Interviewer: A tryptophan in a loop stands out on this target, a DUF1905 domain-containing protein from Agreia bicolorata. The binder is a nanobody, numbered sequentially along its chain.
Target: MKPVIFDAQLYSLPSTNAWVFVSLPLDASDEIRERTSVPRPGFGSVYVTATIGSTTWTTSIFPESGGGPYVLPVKKTVRSAEGIAVGDTATVTVEIDLSRY
Starting nanobody: QVQLQESGGGLVQAGGSLRLSCAASGSEEPGLPTGWYRQAPGKEREFVAAIFLGLSTNYADSVKGRFTISRDNAKNTVYLQMNSLKPEDTAVYYCAVPLFEDPSYMYWGQGTQVTVSS

The two are predicted to dock like this:
Amino acid sequence: MKPVIFDAQLYSLPSTNAWVFVSLPLDASDEIRERTSVPRPGFGSVYVTATIGSTTWTTSIFPESGGGPYVLPVKKTVRSAEGIAVGDTATVTVEIDLSRY
Amino acid sequence: QVQLQESGGGLVQAGGSLRLSCAASGSEEPGLPTGWYRQAPGKEREFVAAIFLGLSTNYADSVKGRFTISRDNAKNTVYLQMNSLKPEDTAVYYCAVPLFEDPSYMYWGQGTQVTVSS
């Protein structure tokens, strides 16, 4: 699958308190869901390599109810390295190794 | 680092109910994706239920309609309400939270025993 490149605003959720996220575009989320669609017990998360600015890290994207956009946690070390915070917009690249699925 | 403590297990007769709790501590990160798993003697650990960041849920087929997972973020606690219990539900129940950097790895609680007598 080609890398997904998108701009997104960093946000937090009341339910997660200190965790910070970006949402993937819905069309990219639908393609990812389709191409990783083998039913799996558990969380349904997808392993990814993410890049913001000069920082690349491995993590997972998590589904939301009803087949909406996946969410990507942006951990504190990445936010500190890139000087970004809740409310900022970042250009995000997400890569998936589909051979895992 | 997150630490998970399960509670609420015990002995119950078939058809009865129990509510398990999974309290998270060691960080101020409530709302973590949280799952329940169980392991009966001589069997592999199996998935039971999960609740996600946006409150979506997933259940194993064997528990759908009988078990309900829920979250209280003010208490940083996830619950598993188990109704219509069967002897086949007898197991040690574990809660788990995925590691964000590699979600194939999990933080696990120590487990709580559920015993359903016929």
What faces that tryptophan, W19, at the start?

Designer: The nanobody's E29, L32, P33, L53 and F100. Nearby, target F43 meets P33, A50, F52, P98 and M106, while nanobody E101 forms a salt bridge with target K75. Structures and outcomes alike are computed, not measured: each effect rests on how a structure prediction model scores the interface.

Interviewer: Start in CDR3, where D102 packs against the target's Y47. Tell me if D102→T compromises binding.

Designer: No, predicted binding is about the same, and the parent stays. T102 has no steady target contact, and L53 stops packing on target F62. Perhaps the D102 contact contributes little in this pose.

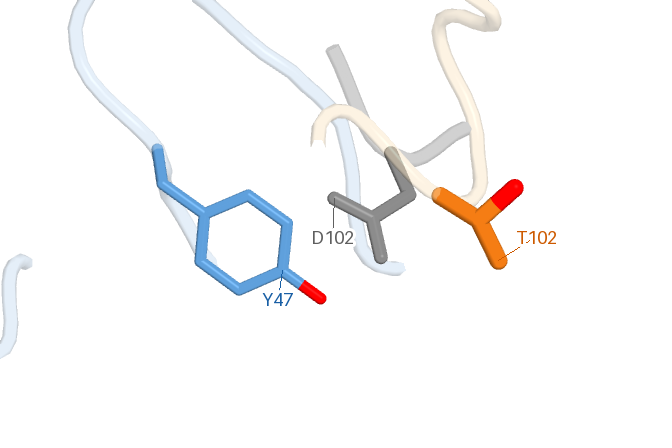
In the D102→T close-up, the old side chain is gray, the new one orange and target Y47 blue. Dashes in these pictures mark polar contacts in a single prediction; the description keeps to bonds found in a majority of the models.

Interviewer: Verdict on E29→L/L53→Y/F100→Y? E29 in CDR1 packs on target W19. L53 in CDR2 packs on W19, F21 and F62, with a backbone hydrogen bond to S15. F100 in CDR3 packs on W19, F62 and P73, with a backbone bond to T59.

Designer: Beneficial, by prediction, and this candidate becomes the parent. L29 packs on target A18 and W19. Y53 keeps its old contacts and adds E64, while Y100 touches W19 and K75. Swapping a charge for a greasy side chain beside W19 plausibly helps, but the three changes can't be separated.

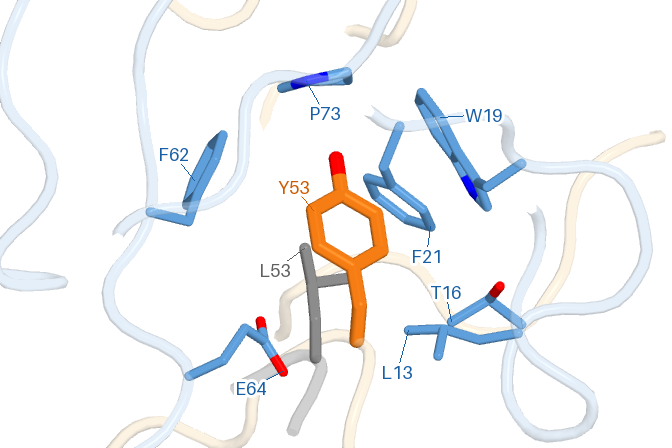
L53→Y is shown with target residues L13, T16, W19, F21, F62, E64 and P73.

Interviewer: How would binding to the target shift if the binder took on P30→F/G35→Y/S104→W? In CDR1, P30 grazes target T16 and W19, and G35 grazes F43. S104 in CDR3 has no steady contact.

Designer: It would likely weaken a great deal, so the parent stays. The model can't place any of the three new side chains reliably. Three bulky aromatics may simply be hard to accommodate, though which one does the harm is unknown.

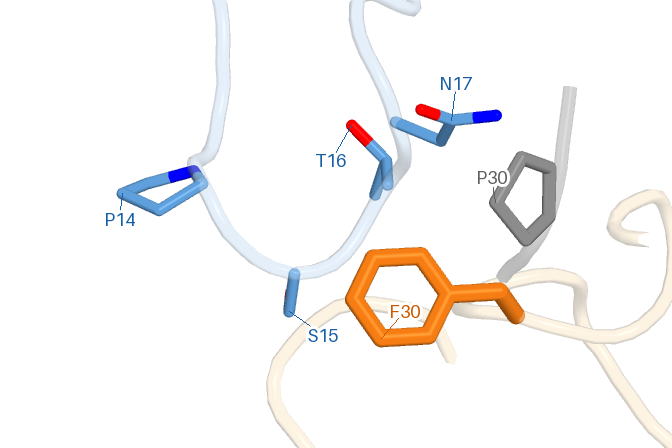
P30→F is shown near target P14, S15, T16 and N17.

Interviewer: Tell me if L29→Q/L32→R/G35→S compromises binding. L29 packs on target A18 and W19, L32 also packs on W19, and G35 only brushes F43.

Designer: Yes, predicted binding is plainly weaker, and the parent is kept. None of the new side chains has a dependable position. Replacing two greasy residues beside W19 with polar or charged ones is a likely cause, but G35→S can't be excluded.

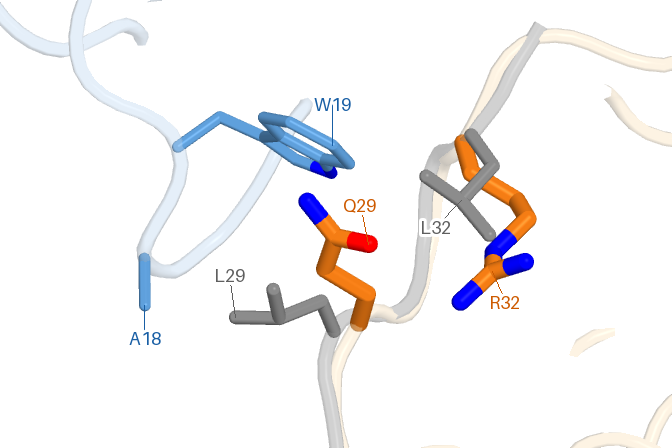
L29→Q and L32→R are laid onto the earlier design's pose, beside target A18 and W19.

Interviewer: Verdict on P98→Q, a lone change in CDR3? P98 packs on target F43.

Designer: Beneficial in the prediction, and it is carried forward. Q98 packs on target G42 and S45, and its side chain hydrogen-bonds to S45 and to the backbone of F43. Proline's side chain can't make such bonds, which probably explains the gain. Nearby, P30 now packs on T16, and Y53 trades W19 for L13.

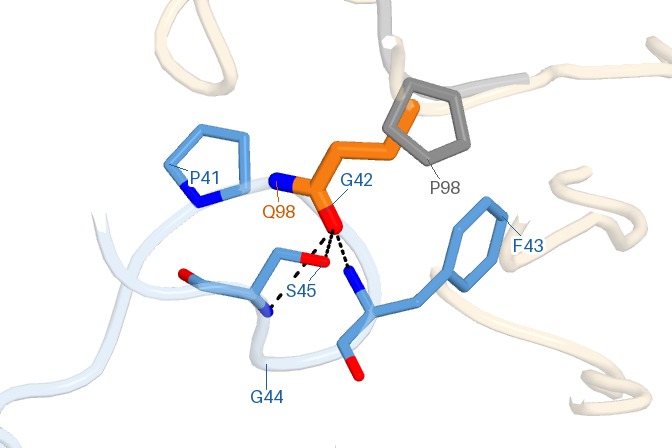
P98→Q is shown with target P41, G42, F43, G44 and S45, the old binder laid onto the new pose.

Interviewer: How would binding to the target shift if the binder took on G31→P/G35→F/L55→Y? G31 lightly touches target T16, W19, F21 and F62; G35 grazes F43; L55 in CDR2 packs on S15.

Designer: It would probably weaken severely, so the parent remains. No new side chain is placed with confidence. All three are larger than what they replace, so crowding is a reasonable suspicion, with no way to assign it to one position.

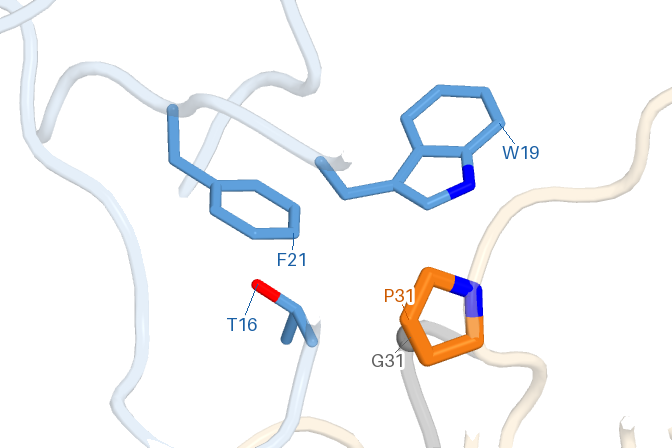
G31→P is shown near target T16, W19 and F21.

Interviewer: Tell me if P30→L/G54→H/S104→T compromises binding. P30 packs on target T16, G54 in CDR2 makes a backbone hydrogen bond to E64, and S104 skims R100.

Designer: Yes, the model expects weaker binding; the parent stays. H54 packs on target F21 and hydrogen-bonds to E64, but L30 and T104 make only glancing contacts. The pose shifts: L32 leaves W19, and Y53 regains W19 but drops L13 and E64. These mixed contacts don't settle the cause.

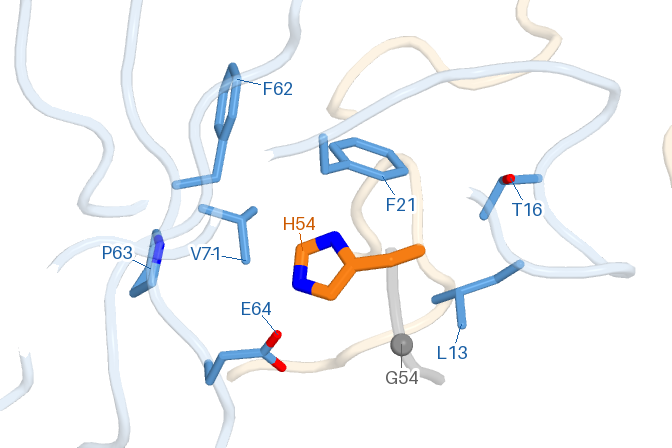
G54→H is shown with target L13, T16, F21, F62, P63, E64 and V71.

Interviewer: Verdict on P30→L/F52→D/S104→T? F52 in CDR2 packs on target F43 and P63; P30 still packs on T16, and S104 still skims R100.

Designer: Detrimental, by prediction, and not carried forward. D52 hydrogen-bonds to target S65, side chain and backbone, but leaves F43 and P63. L30 packs on S15 and T104 on Y47, while S56 loses bonds to E64 and the S65 backbone. A small acid can't replace an aromatic ring's packing, a likely factor within this trio.

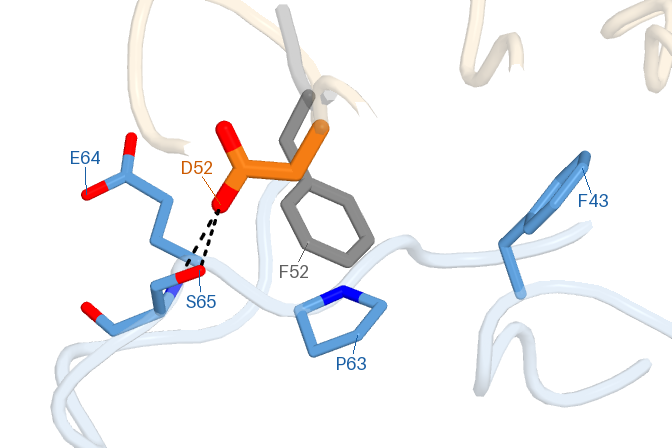
F52→D is shown with target F43, P63, E64 and S65.

Interviewer: How would binding to the target shift if the binder took on P33→N/S56→N/P103→L? P33 packs on target F43 and F62. S56 hydrogen-bonds to E64 and S65, including the S65 backbone. P103 packs on Y47 and S60.

Designer: It would likely weaken sharply, so the parent stays. N33 and L103 keep their predecessors' contacts, but N56 bonds to the backbones of target F62 and P63 instead. The pose shifts, and Y37 gains bonds to the backbones of R40 and F43. Losing the E64 and S65 bonds may matter, but the trio hides the culprit.

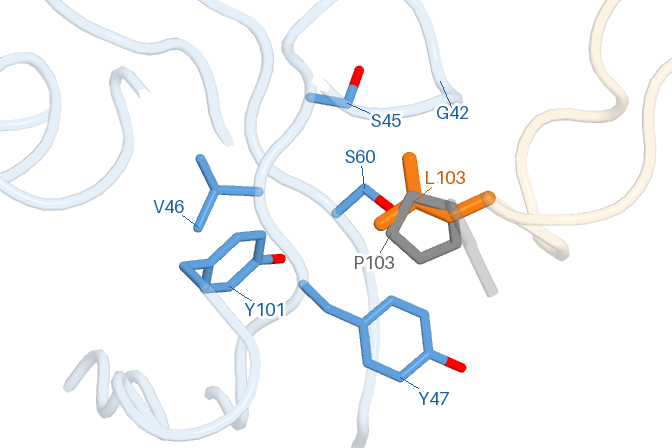
P103→L is shown with target G42, S45, V46, Y47, S60 and Y101.

Interviewer: Tell me if P30→S/F52→M/G54→A compromises binding. P30 packs on target T16, F52 on F43 and P63, and G54 has its backbone bond to E64.

Designer: Yes, binding is predicted to be weaker, and the parent holds. S30 keeps T16 and adds hydrogen bonds to target N17 and W19; A54 keeps the E64 bond. M52, however, packs only on E64. Losing the aromatic ring against F43 is the likeliest cost, though not an isolated one.

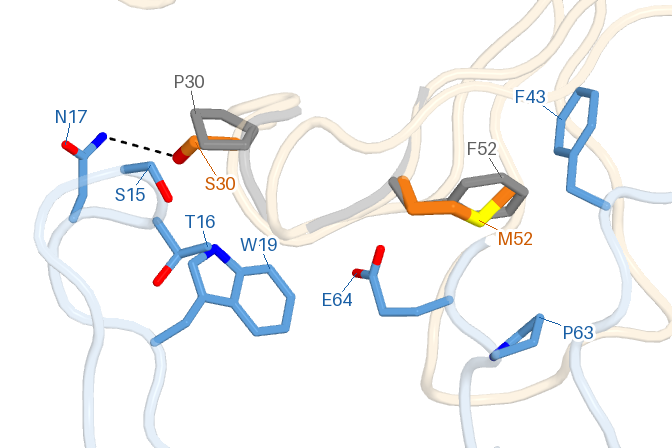
F52→M and P30→S are shown with target S15, T16, N17, W19, F43, P63 and E64.

Interviewer: Verdict on E28→D/P33→N/Y53→I? E28 grazes target N17 and W19. P33 packs on F43 and F62. Y53 packs on L13, T16, F21, E64 and V71, with a backbone bond to S15.

Designer: Beneficial, as modelled, and this candidate becomes the parent. D28 has no steady contact, N33 keeps F43 and F62, and I53 packs on target W19, F21 and F62. The pose shifts: Y37 bonds to the backbones of R40 and F43, while L32 leaves W19. A compact greasy side chain may suit that patch, but the credit is shared.

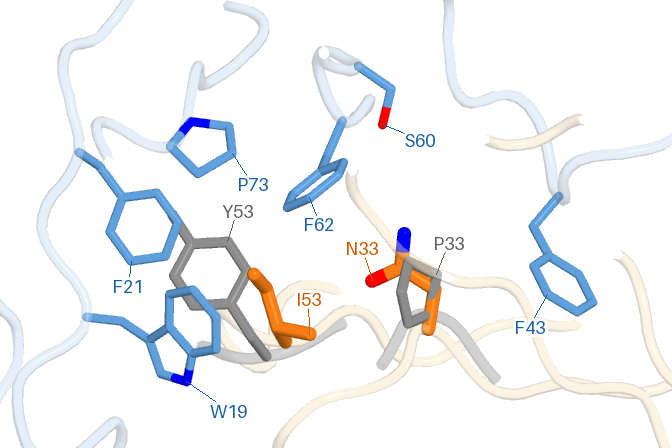
Y53→I and P33→N are shown with target W19, F21, F43, S60, F62 and P73, the old binder laid onto the new pose.

Interviewer: How would binding to the target shift if the binder took on E101→R/D102→P/M106→I? E101 has its salt bridge with target K75, D102 skims Y47, and M106 packs on F43.

Designer: It would probably weaken greatly; the parent stays. R101 puts a positive charge near positive K75, a likely penalty. P102 packs on target Y47, but I106 has no steady contact, and Y37 loses its bonds to R40 and F43. The three effects remain entangled.

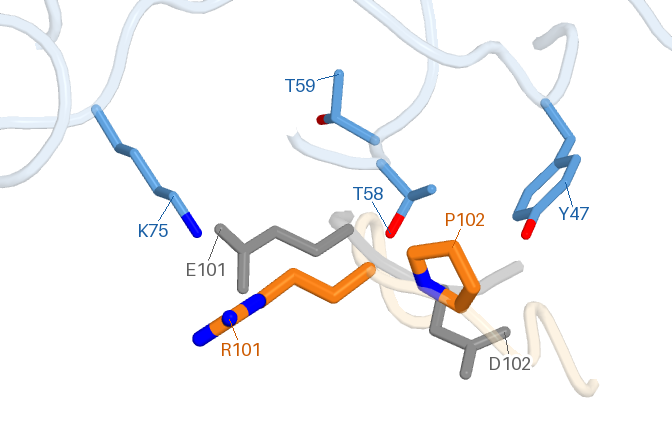
E101→R and D102→P are shown with target Y47, T58, T59 and K75.

Interviewer: Tell me if I53→L, on its own, compromises binding. I53 packs on target W19, F21 and F62.

Designer: Yes, the predicted loss is large, and the parent is kept. L53 holds F21 and F62 but misses W19. Elsewhere, Y37 loses its backbone bonds to target R40 and F43, and L55 leaves S15. Both residues are greasy and equal in size, so side-chain shape is the probable difference.

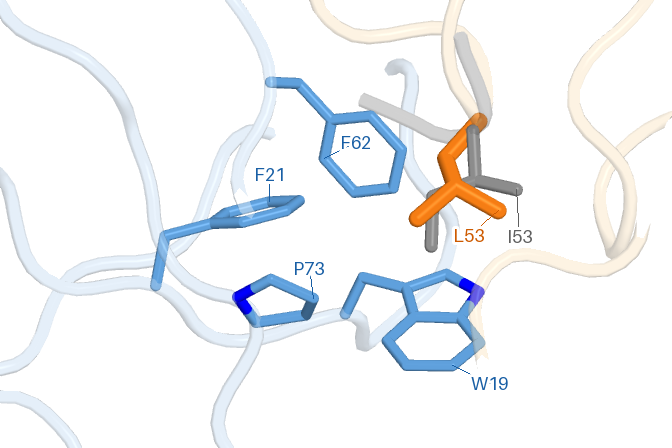
I53→L is shown with target W19, F21, F62 and P73.

Interviewer: Verdict on F52→L/Q98→N/Y100→L? F52 packs on target F43, F62 and P63. Q98 packs on G42 and F43 and hydrogen-bonds to S45. Y100 packs on W19, F62 and P73, with a backbone bond to S60.

Designer: Strongly detrimental in the prediction, so the parent stays. L52 loses target F62, N98 keeps only F43, and L100 loses P73 while its backbone bond moves to T59. The pose shifts, and Y37's bonds to R40 and F43 vanish. Smaller side chains probably reach less of the target, but no single change can be blamed.

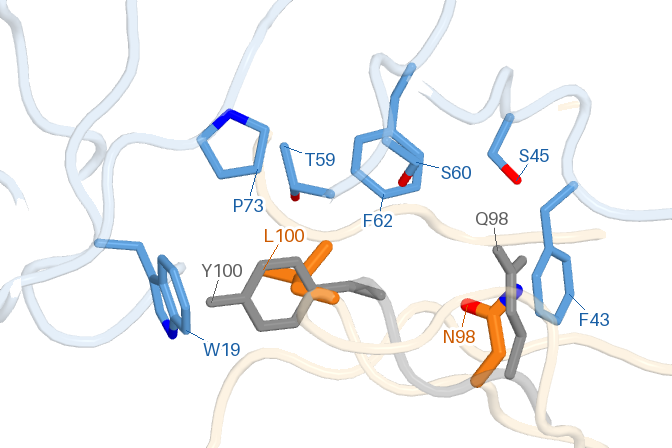
Y100→L and Q98→N are shown with target W19, F43, S45, T59, S60, F62 and P73.

Interviewer: How would binding to the target shift if the binder took on G54→H alone? In this parent, G54 only brushes target L13, T16 and F21.

Designer: It would probably strengthen, and the candidate becomes the parent. H54 packs on target F21, F62 and V71, and hydrogen-bonds to E64 and the P63 backbone. S56 also bonds to E64 and S65. Histidine offers both a ring and polar atoms where glycine has no side chain, a plausible reason for the gain.

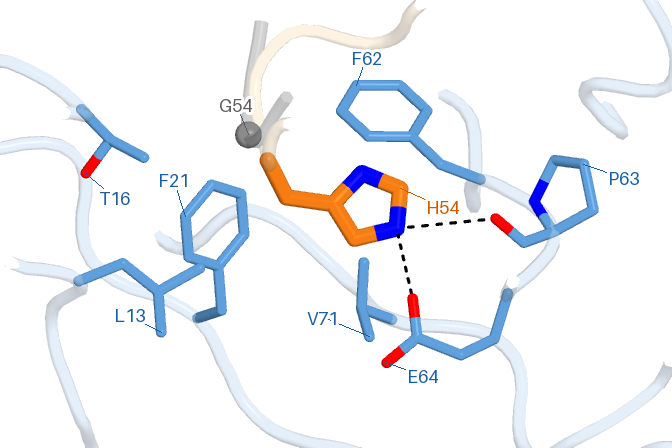
G54→H is shown in the newer parent with target L13, T16, F21, F62, P63, E64 and V71.

Interviewer: Tell me if A96→F compromises binding. A96 sits in CDR3, packed on target F43.

Designer: Yes, severely, according to the prediction; the parent stays. F96 packs on target G42 and F43, and Y100 gains contacts with W19 and S60. But H54 loses its bonds to E64 and P63, and N58 loses the F43 backbone. The larger ring probably disturbs the surrounding fit.

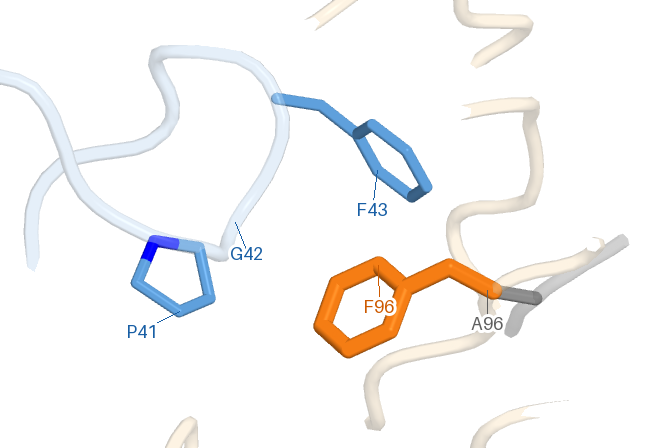
A96→F is shown with target P41, G42 and F43.

Interviewer: Verdict on I53→L, now alongside H54? Here I53 packs on target W19 and F62.

Designer: Detrimental, by prediction, though less drastically than before H54 was present. The parent stays. L53 packs on W19, F62 and also F21, so its own contacts don't explain the loss. H54 loses its bond to the P63 backbone, and S56 loses packing on E64 and a bond to the S65 backbone. An indirect effect of side-chain shape is possible.

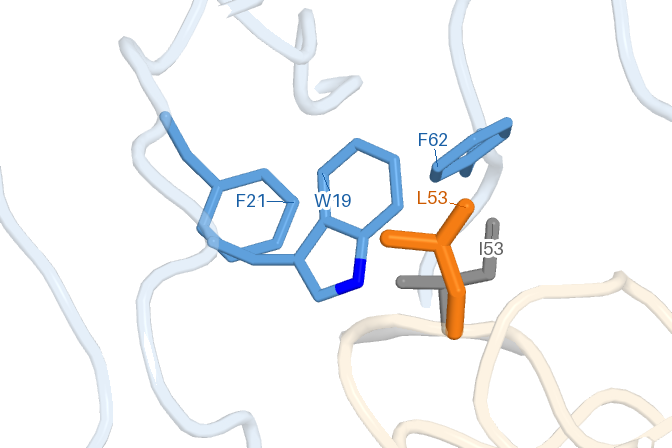
I53→L is shown in the H54 parent with target W19, F21 and F62.

Interviewer: Which design finishes best?

Designer: The parent carrying H54, predicted to be far better than the start. It combines E28→D, E29→L, P33→N, L53→I, G54→H, P98→Q and F100→Y.
Final nanobody: QVQLQESGGGLVQAGGSLRLSCAASGSDLPGLNTGWYRQAPGKEREFVAAIFIHLSTNYADSVKGRFTISRDNAKNTVYLQMNSLKPEDTAVYYCAVQLYEDPSYMYWGQGTQVTVSS

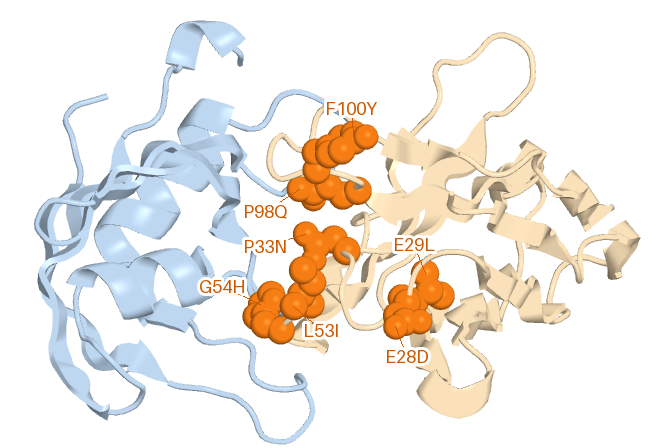
The whole final complex has the target in pale blue, the binder in pale orange and the side chains changed from the start as orange spheres.

Interviewer: What does this target want from a binder?

Designer: Around target F43, the predictions favor close packing: an aromatic at 52, small alanine at 96 and methionine at 106. D, M and L at 52 all appear in weaker candidates, always with other changes; A96→F fails alone. At 98, favor glutamine, whose side chain can hydrogen-bond to S45 and S60.

Toward W19, F21 and F62, favor isoleucine at 53, since leucine loses twice on its own. Histidine at 54 helps alone in the later parent, although an earlier trio containing it loses. Keep S56 for E64 and S65, and the acid at 101 for K75; the evidence against N56 and R101 comes from combined changes.

Be wary of bulk at 31 and 35, and of polar replacements at 29 and 32, again without isolated proof. Position 102 tolerates threonine in the starting design, but in the final model D102 pairs with target R100, so that tolerance may not carry over. Whether any of these designs really binds remains unknown.